# Mutational analysis of a minibinder against a Bacteroidota thioesterase

The target is a thioesterase from Bacteroidota.

Target sequence: MKEPKEIILMMLNHDAFSKWLNINLIKIEKGYCTLSCKINHQMLNGFKILHGGITHSLSDSALAFAANAYGYKCVSIETSISHIKPVKEGEILTIIATEIHRGKSIGFYEVNILNEKDNLVSKFKGTVKISQDLW

Starting binder sequence: GESENERALFAAFERFLRETLKTDPEARRIFERLASGRGTDADLERLARMFVRYALRRGEDNGAINLNKVNLADFVEKAVRRMRRRARRRQ

Predicted starting complex, target first:
């Protein structure tokens, strides 16, 4: 059985999209993940604020890391996000995924994104399907 | 063994502490708990978050540091232990 950090480094290493997002791993354990990301110009929408797709993508990555850290391959099957505060270029975000509940085949996760003042930027909830396939 | 990236991270972490502990009482209290061996996992994660924000603000343009290849809470724990050992030798 691989350790949580080994699994997540494998995921990051083989994921060009996560590399493009420049995701930094702060902490990983079974059911918990903290990431950091600095927002660059390429991530902005036409109003010059962070594209909502980026906050969704960061949240989905943190969800995936927290869920897959157990060693069983997981994929997200439903996600939703509420956008609370705009984010500007150069801001540094903290992404925190927490497990709400994990059954045998289905897991529920919450992901909060915080700005540098620790104010809530977005709230995300996701459901994963847990397979029997090992990492 | 200590990689080139890890060596650069240690140098950056020492700069972070020198600059931050003078101006941020929360960072000082967290570091003091960790340095005395009384810190929690939450303290480690909090200090790692502060360090990451500092490192990103100084710019990845310096080129020597790759934050993406490191579990930063683990790194902070290692760095604090290293600093504790150095402080004891100076007594």
């Amino acid at each position: 059985m691989k350790e949580p950090k080994e699994i997540i480094l494998m995921m990051l290493n083989h994921d060009a999209f996560s590399k493009w997002l420049n995701i930094n791993l702060i902490k990983i354990e079974k059911g918990y993940c903290t990431l950091s990301c600095k927002i660059n110009h390429q991530m902005l929408n036409g109003f010059k604020i962070l594209h909502g797709g980026i906050t969704h993508s960061l949240s989905d990555s943190a969800l995936a890391f927290a869920a897959n850290a157990y060693g069983y391959k997981c994929v997200s099957i439903e996600t939703s996000i509420s956008h609370i505060k705009p984010v500007k270029e150069g801001e540094i975000l903290t992404i925190i995924a927490t497990e709400i509940h994990r059954g045998k085949s289905i897991g529920f996760y919450e992901v909060n994104i915080l700005n540098e003042k620790d104010n809530l930027v977005s709230k995300f909830k996701g459901t994963v399907k847990i397979s029997q396939d090992l990492w | 063994g200590e990689s080139e990236n890890e060596r650069a991270l240690f140098a950056a972490f020492e700069r972070f502490l020198r600059e931050t502990l003078k101006t941020d009482p929360e960072a000082r209290r967290i570091f003091e708990r960790l340095a005395s061996g009384r810190g929690t996992d939450a303290d480690l994660e909090r200090l790692a978050r502060m360090f990451v924000r500092y490192a990103l603000r100084r710019g990845e343009d310096n080129g020597a540091i790759n934050l993406n290849k490191v579990n930063l809470a683990d790194f902070v724990e290692k760095a604090v232990r290293r600093m504790r050992r150095r402080a004891r030798r100076r007594q």

All structures and binding outcomes described here are predicted, not measured.

## Round 1: Ala48 to Gln, Asp74 to Phe

These binder mutations are evaluated against the template, the best design so far, and the prediction is unfavorable. Gln48 fits against target Ile26, which alanine only grazed, but Phe74 forfeits the salt bridge to target Lys5. The pose shifts, and binder Glu45 loses its hold on target Lys27 and its hydrogen bond to target Tyr32.

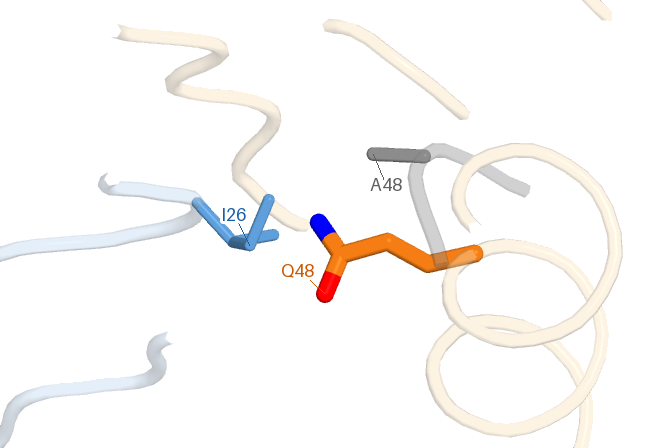
Ala48 to Gln beside target Ile26, with the old side chain gray, the new one orange and the target residue blue. Here and below, any dashes link polar atoms that lie close in one sampled model; only those that persist from model to model count as bonds in the text.

## Round 2: Asp41 to His, Glu45 to Ile

Applied to helix 3, this pair is predicted to be detrimental to binding. His41 gains contacts with target Lys27 and Glu29. Nonpolar Ile45, however, cannot reproduce glutamate's salt bridge to target Lys27 or its hydrogen bonds to target Tyr32 and Thr34, which probably outweighs the gain.

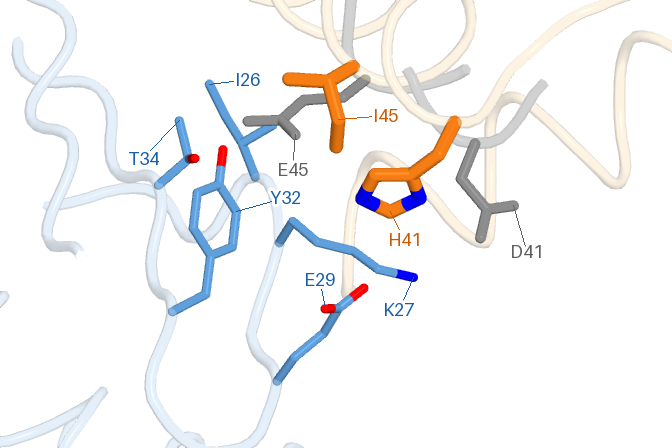
Glu45 to Ile and Asp41 to His near target Lys27, Glu29, Tyr32 and Thr34.

## Round 3: Arg49 to Tyr, Glu60 to Thr

With these mutations in place, predicted affinity falls sharply. No reliable pose emerges. Arg49 had lain against target Ile26 and Thr94 and paired with target Asp118, whereas Glu60 had no stable contact, so losing the arginine is the likelier cause.

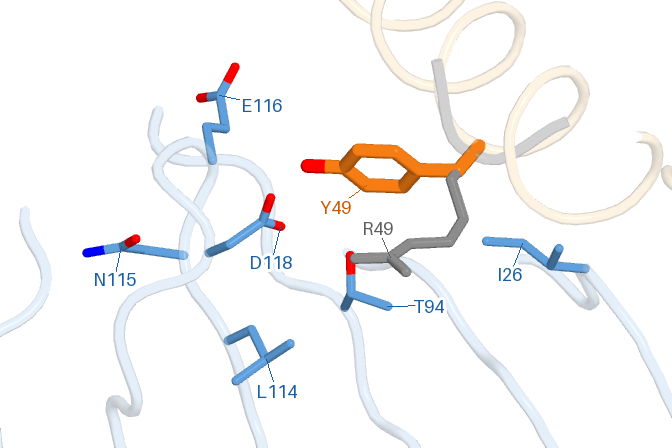
Arg49 to Tyr near target Ile26, Thr94 and Asp118.

## Round 4: Val52 to Thr, Ala73 to Ser

Judged against the template, this pair confers improved predicted binding. Thr52, similar in shape to valine, stays against target Ile26. Ser73, in helix 4, keeps the main-chain hydrogen bond with that residue and adds another to its backbone, a plausible benefit of a small hydroxyl side chain. Both mutations enter the template, their contributions unresolved.

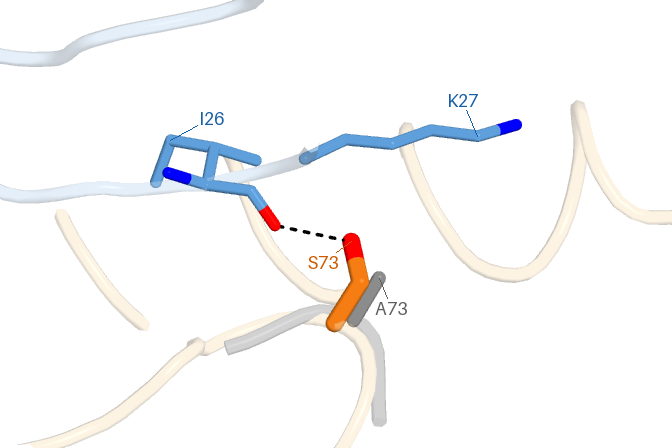
Ala73 to Ser beside target Ile26 and Lys27.

## Round 5: Arg53 to Gln, Asn71 to Val

Introduced together, these mutations are a predicted improvement for binding. Loop residue Asn71 rested only on target Leu25, while valine also reaches target Lys5, Leu9 and Ile28, a largely hydrophobic patch suited to its methyl groups. Gln53 remains on target Ile92 but gives up arginine's links to target Thr94, Glu116 and Asp118. The new packing may outweigh that loss, and both mutations are carried forward.

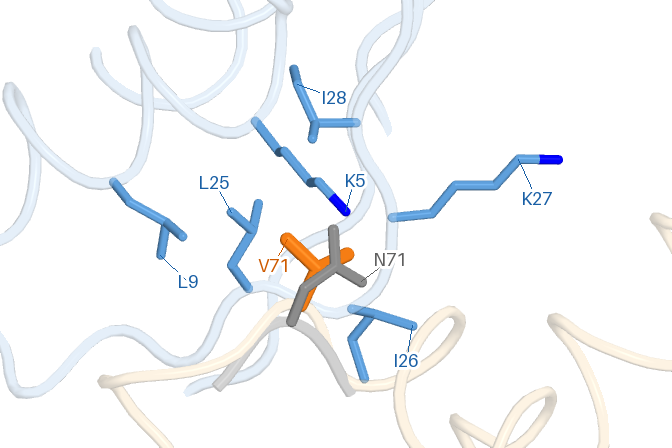
Asn71 to Val among target Lys5, Leu9, Leu25 and Ile28.

## Round 6: Lys78 to Met, Met83 to Leu

This helix 4 pair is evaluated for its effect on binding, and the computed call is neutral. Neither position engages the target steadily before or after, and the template stays unchanged.

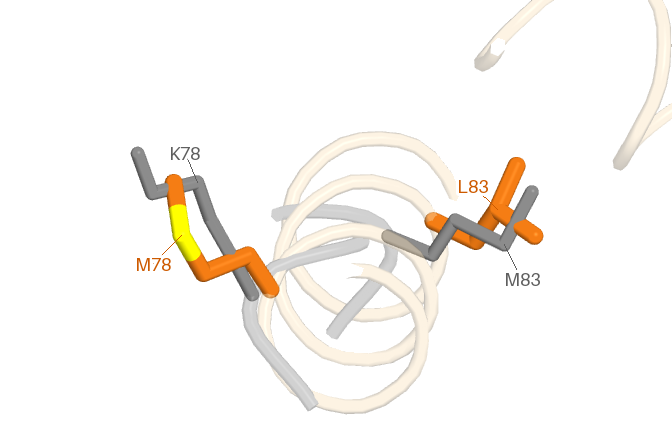
Lys78 to Met and Met83 to Leu, with no target residue close enough to draw.

## Round 7: Ala48 to Phe, Asp74 to Gln

Applied to the template, these mutations are predicted to be severely detrimental. The binder cannot be placed with confidence. Phenylalanine may crowd target Ile26, and uncharged glutamine cannot keep the salt bridge to target Lys5. As in round 1, the two effects cannot be separated.

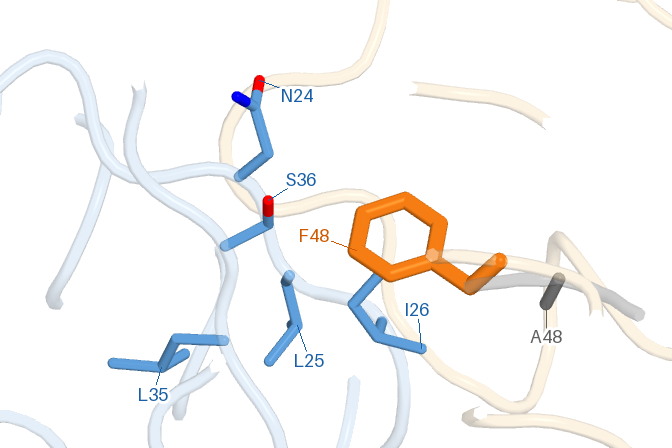
Ala48 to Phe laid onto the template's pose, near target Asn24, Ile26 and Ser36.

## Round 8: Asp24 to Ser, Asp41 to Ser

When these serines are put into the binder, predicted affinity holds. Ser41 hydrogen-bonds to target Lys27, which aspartate only brushed, while binder position 24 remains uninvolved. The added bond brings no evident advantage, and neither mutation is retained.

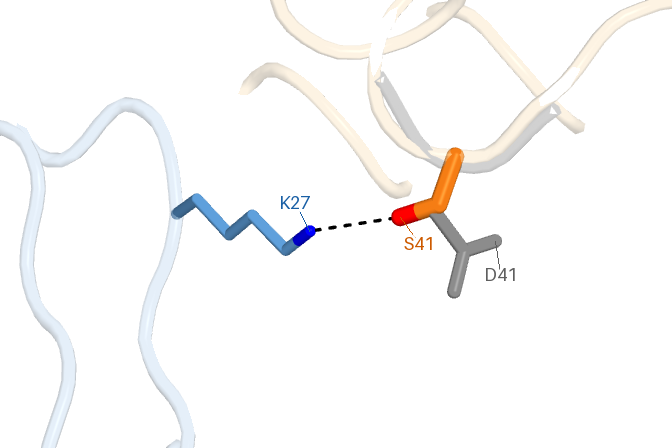
Asp41 to Ser beside target Lys27.

## Round 9: Lys69 to Asp, Val70 to Tyr

Relative to the template, this pair confers essentially no change in predicted binding. Before and after, both loop positions merely skim target Leu9, and position 70 also target Leu25. Such marginal contact may explain why a charge reversal and a large ring are tolerated. Neither is kept.

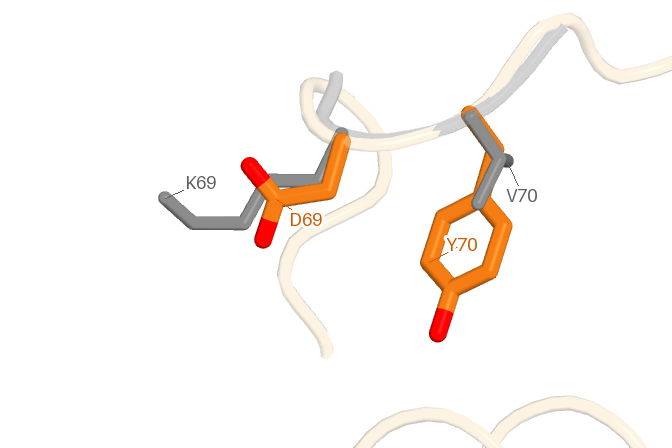
Val70 to Tyr and Lys69 to Asp, with no target residue close enough to draw.

## Round 10: Leu56 to Phe, Val70 to Ser

Introduced into the template, these mutations are a major predicted setback. The pose becomes uncertain. Leu56, in helix 3, had fitted against target Lys38 and Ile92, where a rigid ring may sit poorly, although Ser70 could also unsettle the binder's loop.

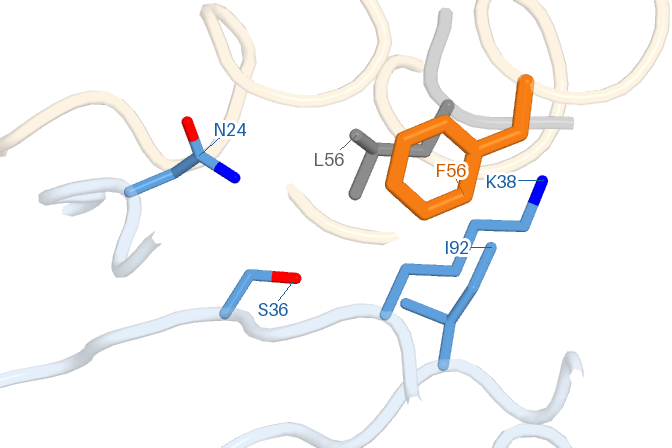
Leu56 to Phe laid onto the template's pose, near target Asn24, Ser36, Lys38 and Ile92.

## Round 11: Ser73 to Glu, Asp74 to Trp

Evaluated for binding, this pair receives a strongly unfavorable prediction. No dependable complex is modelled. The original residues bonded to the backbone of target Ile26 and paired with target Lys5, close polar interactions that the larger replacements probably cannot maintain.

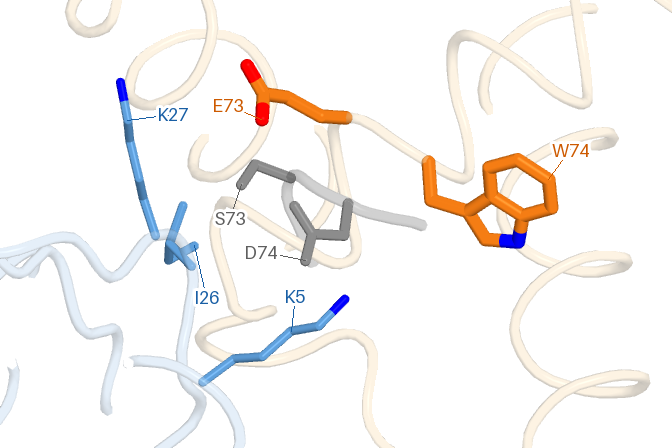
Ser73 to Glu and Asp74 to Trp laid onto the template's pose, near target Lys5, Ile26 and Lys27.

## Round 12: Arg49 to Gly, Leu72 to Asp

Applied together, these mutations are predicted to be highly detrimental. Gly49 loses arginine's contacts with target Thr94 and Asp118. Asp72 gains a salt bridge to target Lys5 but loses the main-chain hydrogen bond with target Leu25, and binder Val71 sheds most of its packing. A charge here seems to disturb the neighboring hydrophobic fit.

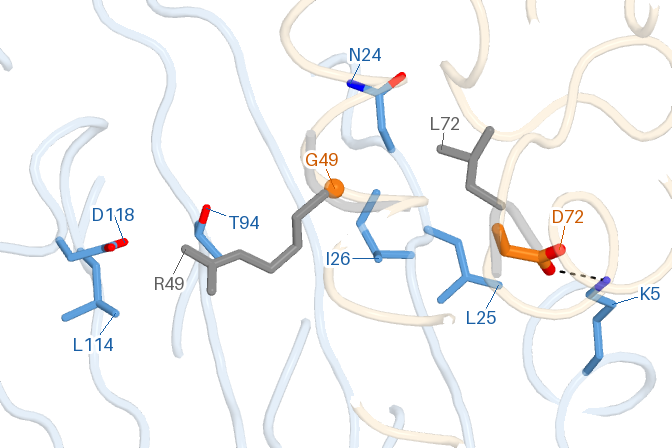
Leu72 to Asp and Arg49 to Gly near target Lys5, Leu25, Ile26, Thr94 and Asp118.

## Round 13: Ala48 to Phe, Leu56 to Ser

With this pair in the binder, predicted affinity drops steeply. No trustworthy pose remains. Phe48 again accompanies a large loss, consistent with crowding, but serine may also be too small and polar to replace leucine against target Lys38 and Ile92.

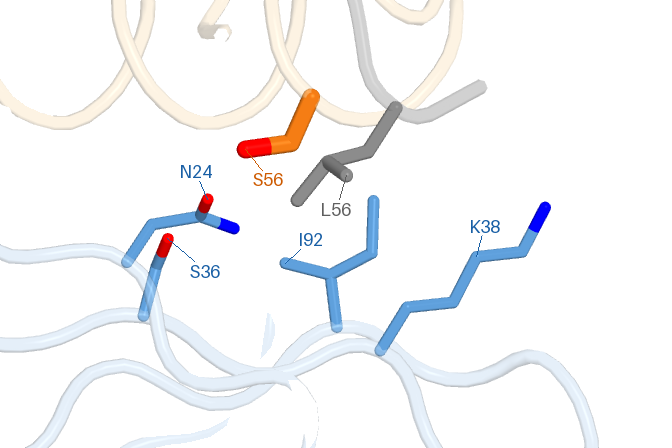
Leu56 to Ser near target Asn24, Ser36, Lys38 and Ile92.

## Round 14: Glu45 to Asp, Arg46 to Asn

Judged against the template, these mutations confer greatly diminished predicted binding. The shorter Asp45 still pairs with target Lys27 but no longer reaches target Tyr32 or Thr34. Target Asp118 meanwhile loses its salt bridges to binder positions 46 and 49, so both mutations plausibly contribute.

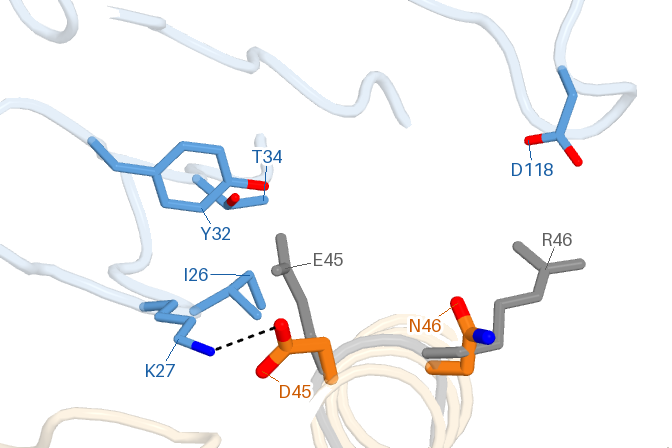
Glu45 to Asp and Arg46 to Asn near target Lys27, Tyr32, Thr34 and Asp118.

## Round 15: Gln53 to Leu, Leu56 to Tyr

Introduced into helix 3, this pair is a predicted setback. Leu53 adds contact with target Glu116, and Tyr56 hydrogen-bonds to target Asn24 and Ser36, though its backbone bond to target Lys38 disappears. The contacts, mostly gains, do not readily explain the decline.

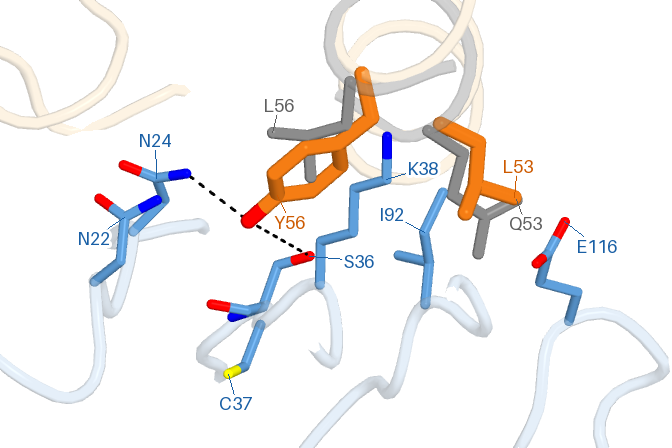
Leu56 to Tyr and Gln53 to Leu near target Asn24, Ser36, Lys38, Ile92 and Glu116.

## Round 16: Glu45 to Gln, Asn68 to Gln

These glutamines are evaluated together, and the computed call is unfavorable. Gln45 preserves the hydrogen bonds to target Tyr32 and Thr34 but lacks the charge to pair with target Lys27. Binder Asp41 takes up that salt bridge and Gln68 bonds to the backbone of target Ile23, apparently without compensating.

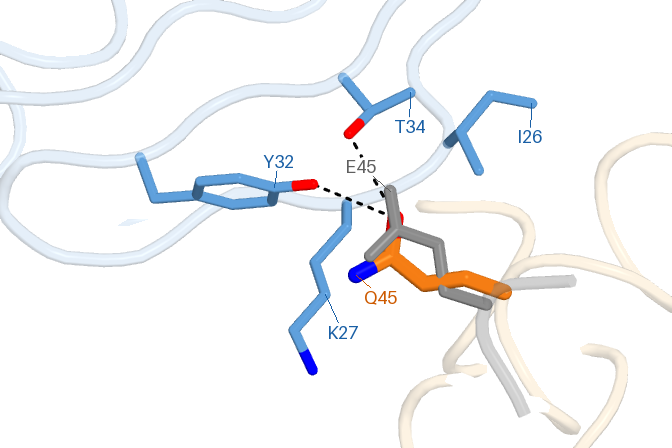
Glu45 to Gln near target Ile26, Lys27, Tyr32 and Thr34.

## Round 17: Leu67 to Thr, Ser73 to Glu

Applied to the template, this pair is predicted to be very damaging to binding. The binder finds no convincing placement. As in round 11, glutamate may be too large beside the backbone of target Ile26, though replacing Leu67, which rested on target Asn24, could also matter.

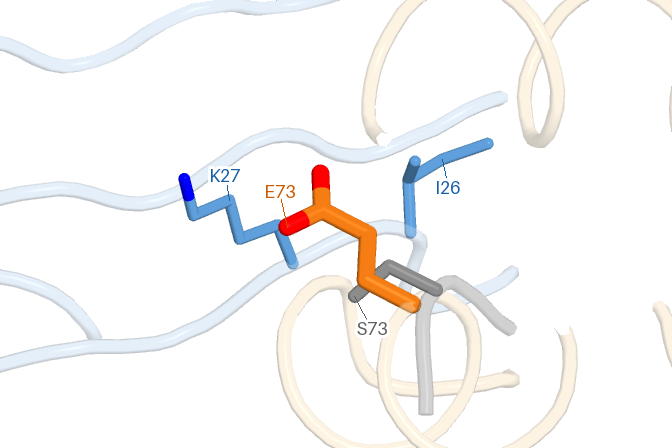
Ser73 to Glu laid onto the template's pose, beside target Ile26 and Lys27.

## The final design and the target's preferences

The best design is the round 5 template, carrying Val52 to Thr, Arg53 to Gln, Asn71 to Val and Ala73 to Ser. It is predicted to bind far better than the starting design, with a confidently modelled interface.

Final sequence: GESENERALFAAFERFLRETLKTDPEARRIFERLASGRGTDADLERLARMFTQYALRRGEDNGAINLNKVVLSDFVEKAVRRMRRRARRRQ

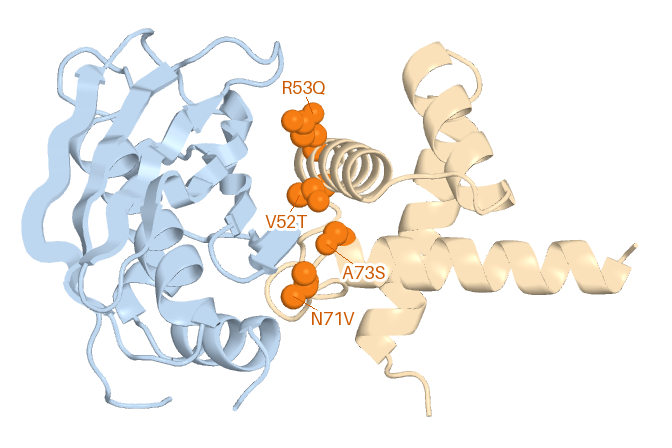
The final complex, with the target pale blue, the binder pale orange and side chains that differ from the start as orange spheres.

Because every round pairs two mutations, preferences at single positions are inferences. Along binder helix 3, the predictions favor Glu45, with both the charge for target Lys27 and the reach for target Tyr32 and Thr34, and arginines at 46 and 49 facing target Asp118. Compact Thr52 covers target Ile26, while Gln53, Leu56 and the untested Arg57 gather around target Ile92, with leucine preferred at 56 over aromatic residues or serine.

In the binder's loop and helix 4, the predictions favor hydrophobic Val71 and Leu72 against target Leu25 and Ile26, a small hydrogen-bonding residue at 73, and Asp74 opposite target Lys5. They disfavor bulk at binder positions 48 and 73, an acid at 72, and removal of the salt bridges at 45, 46, 49 and 74, and they show little reward for extra contacts at the rim of the interface.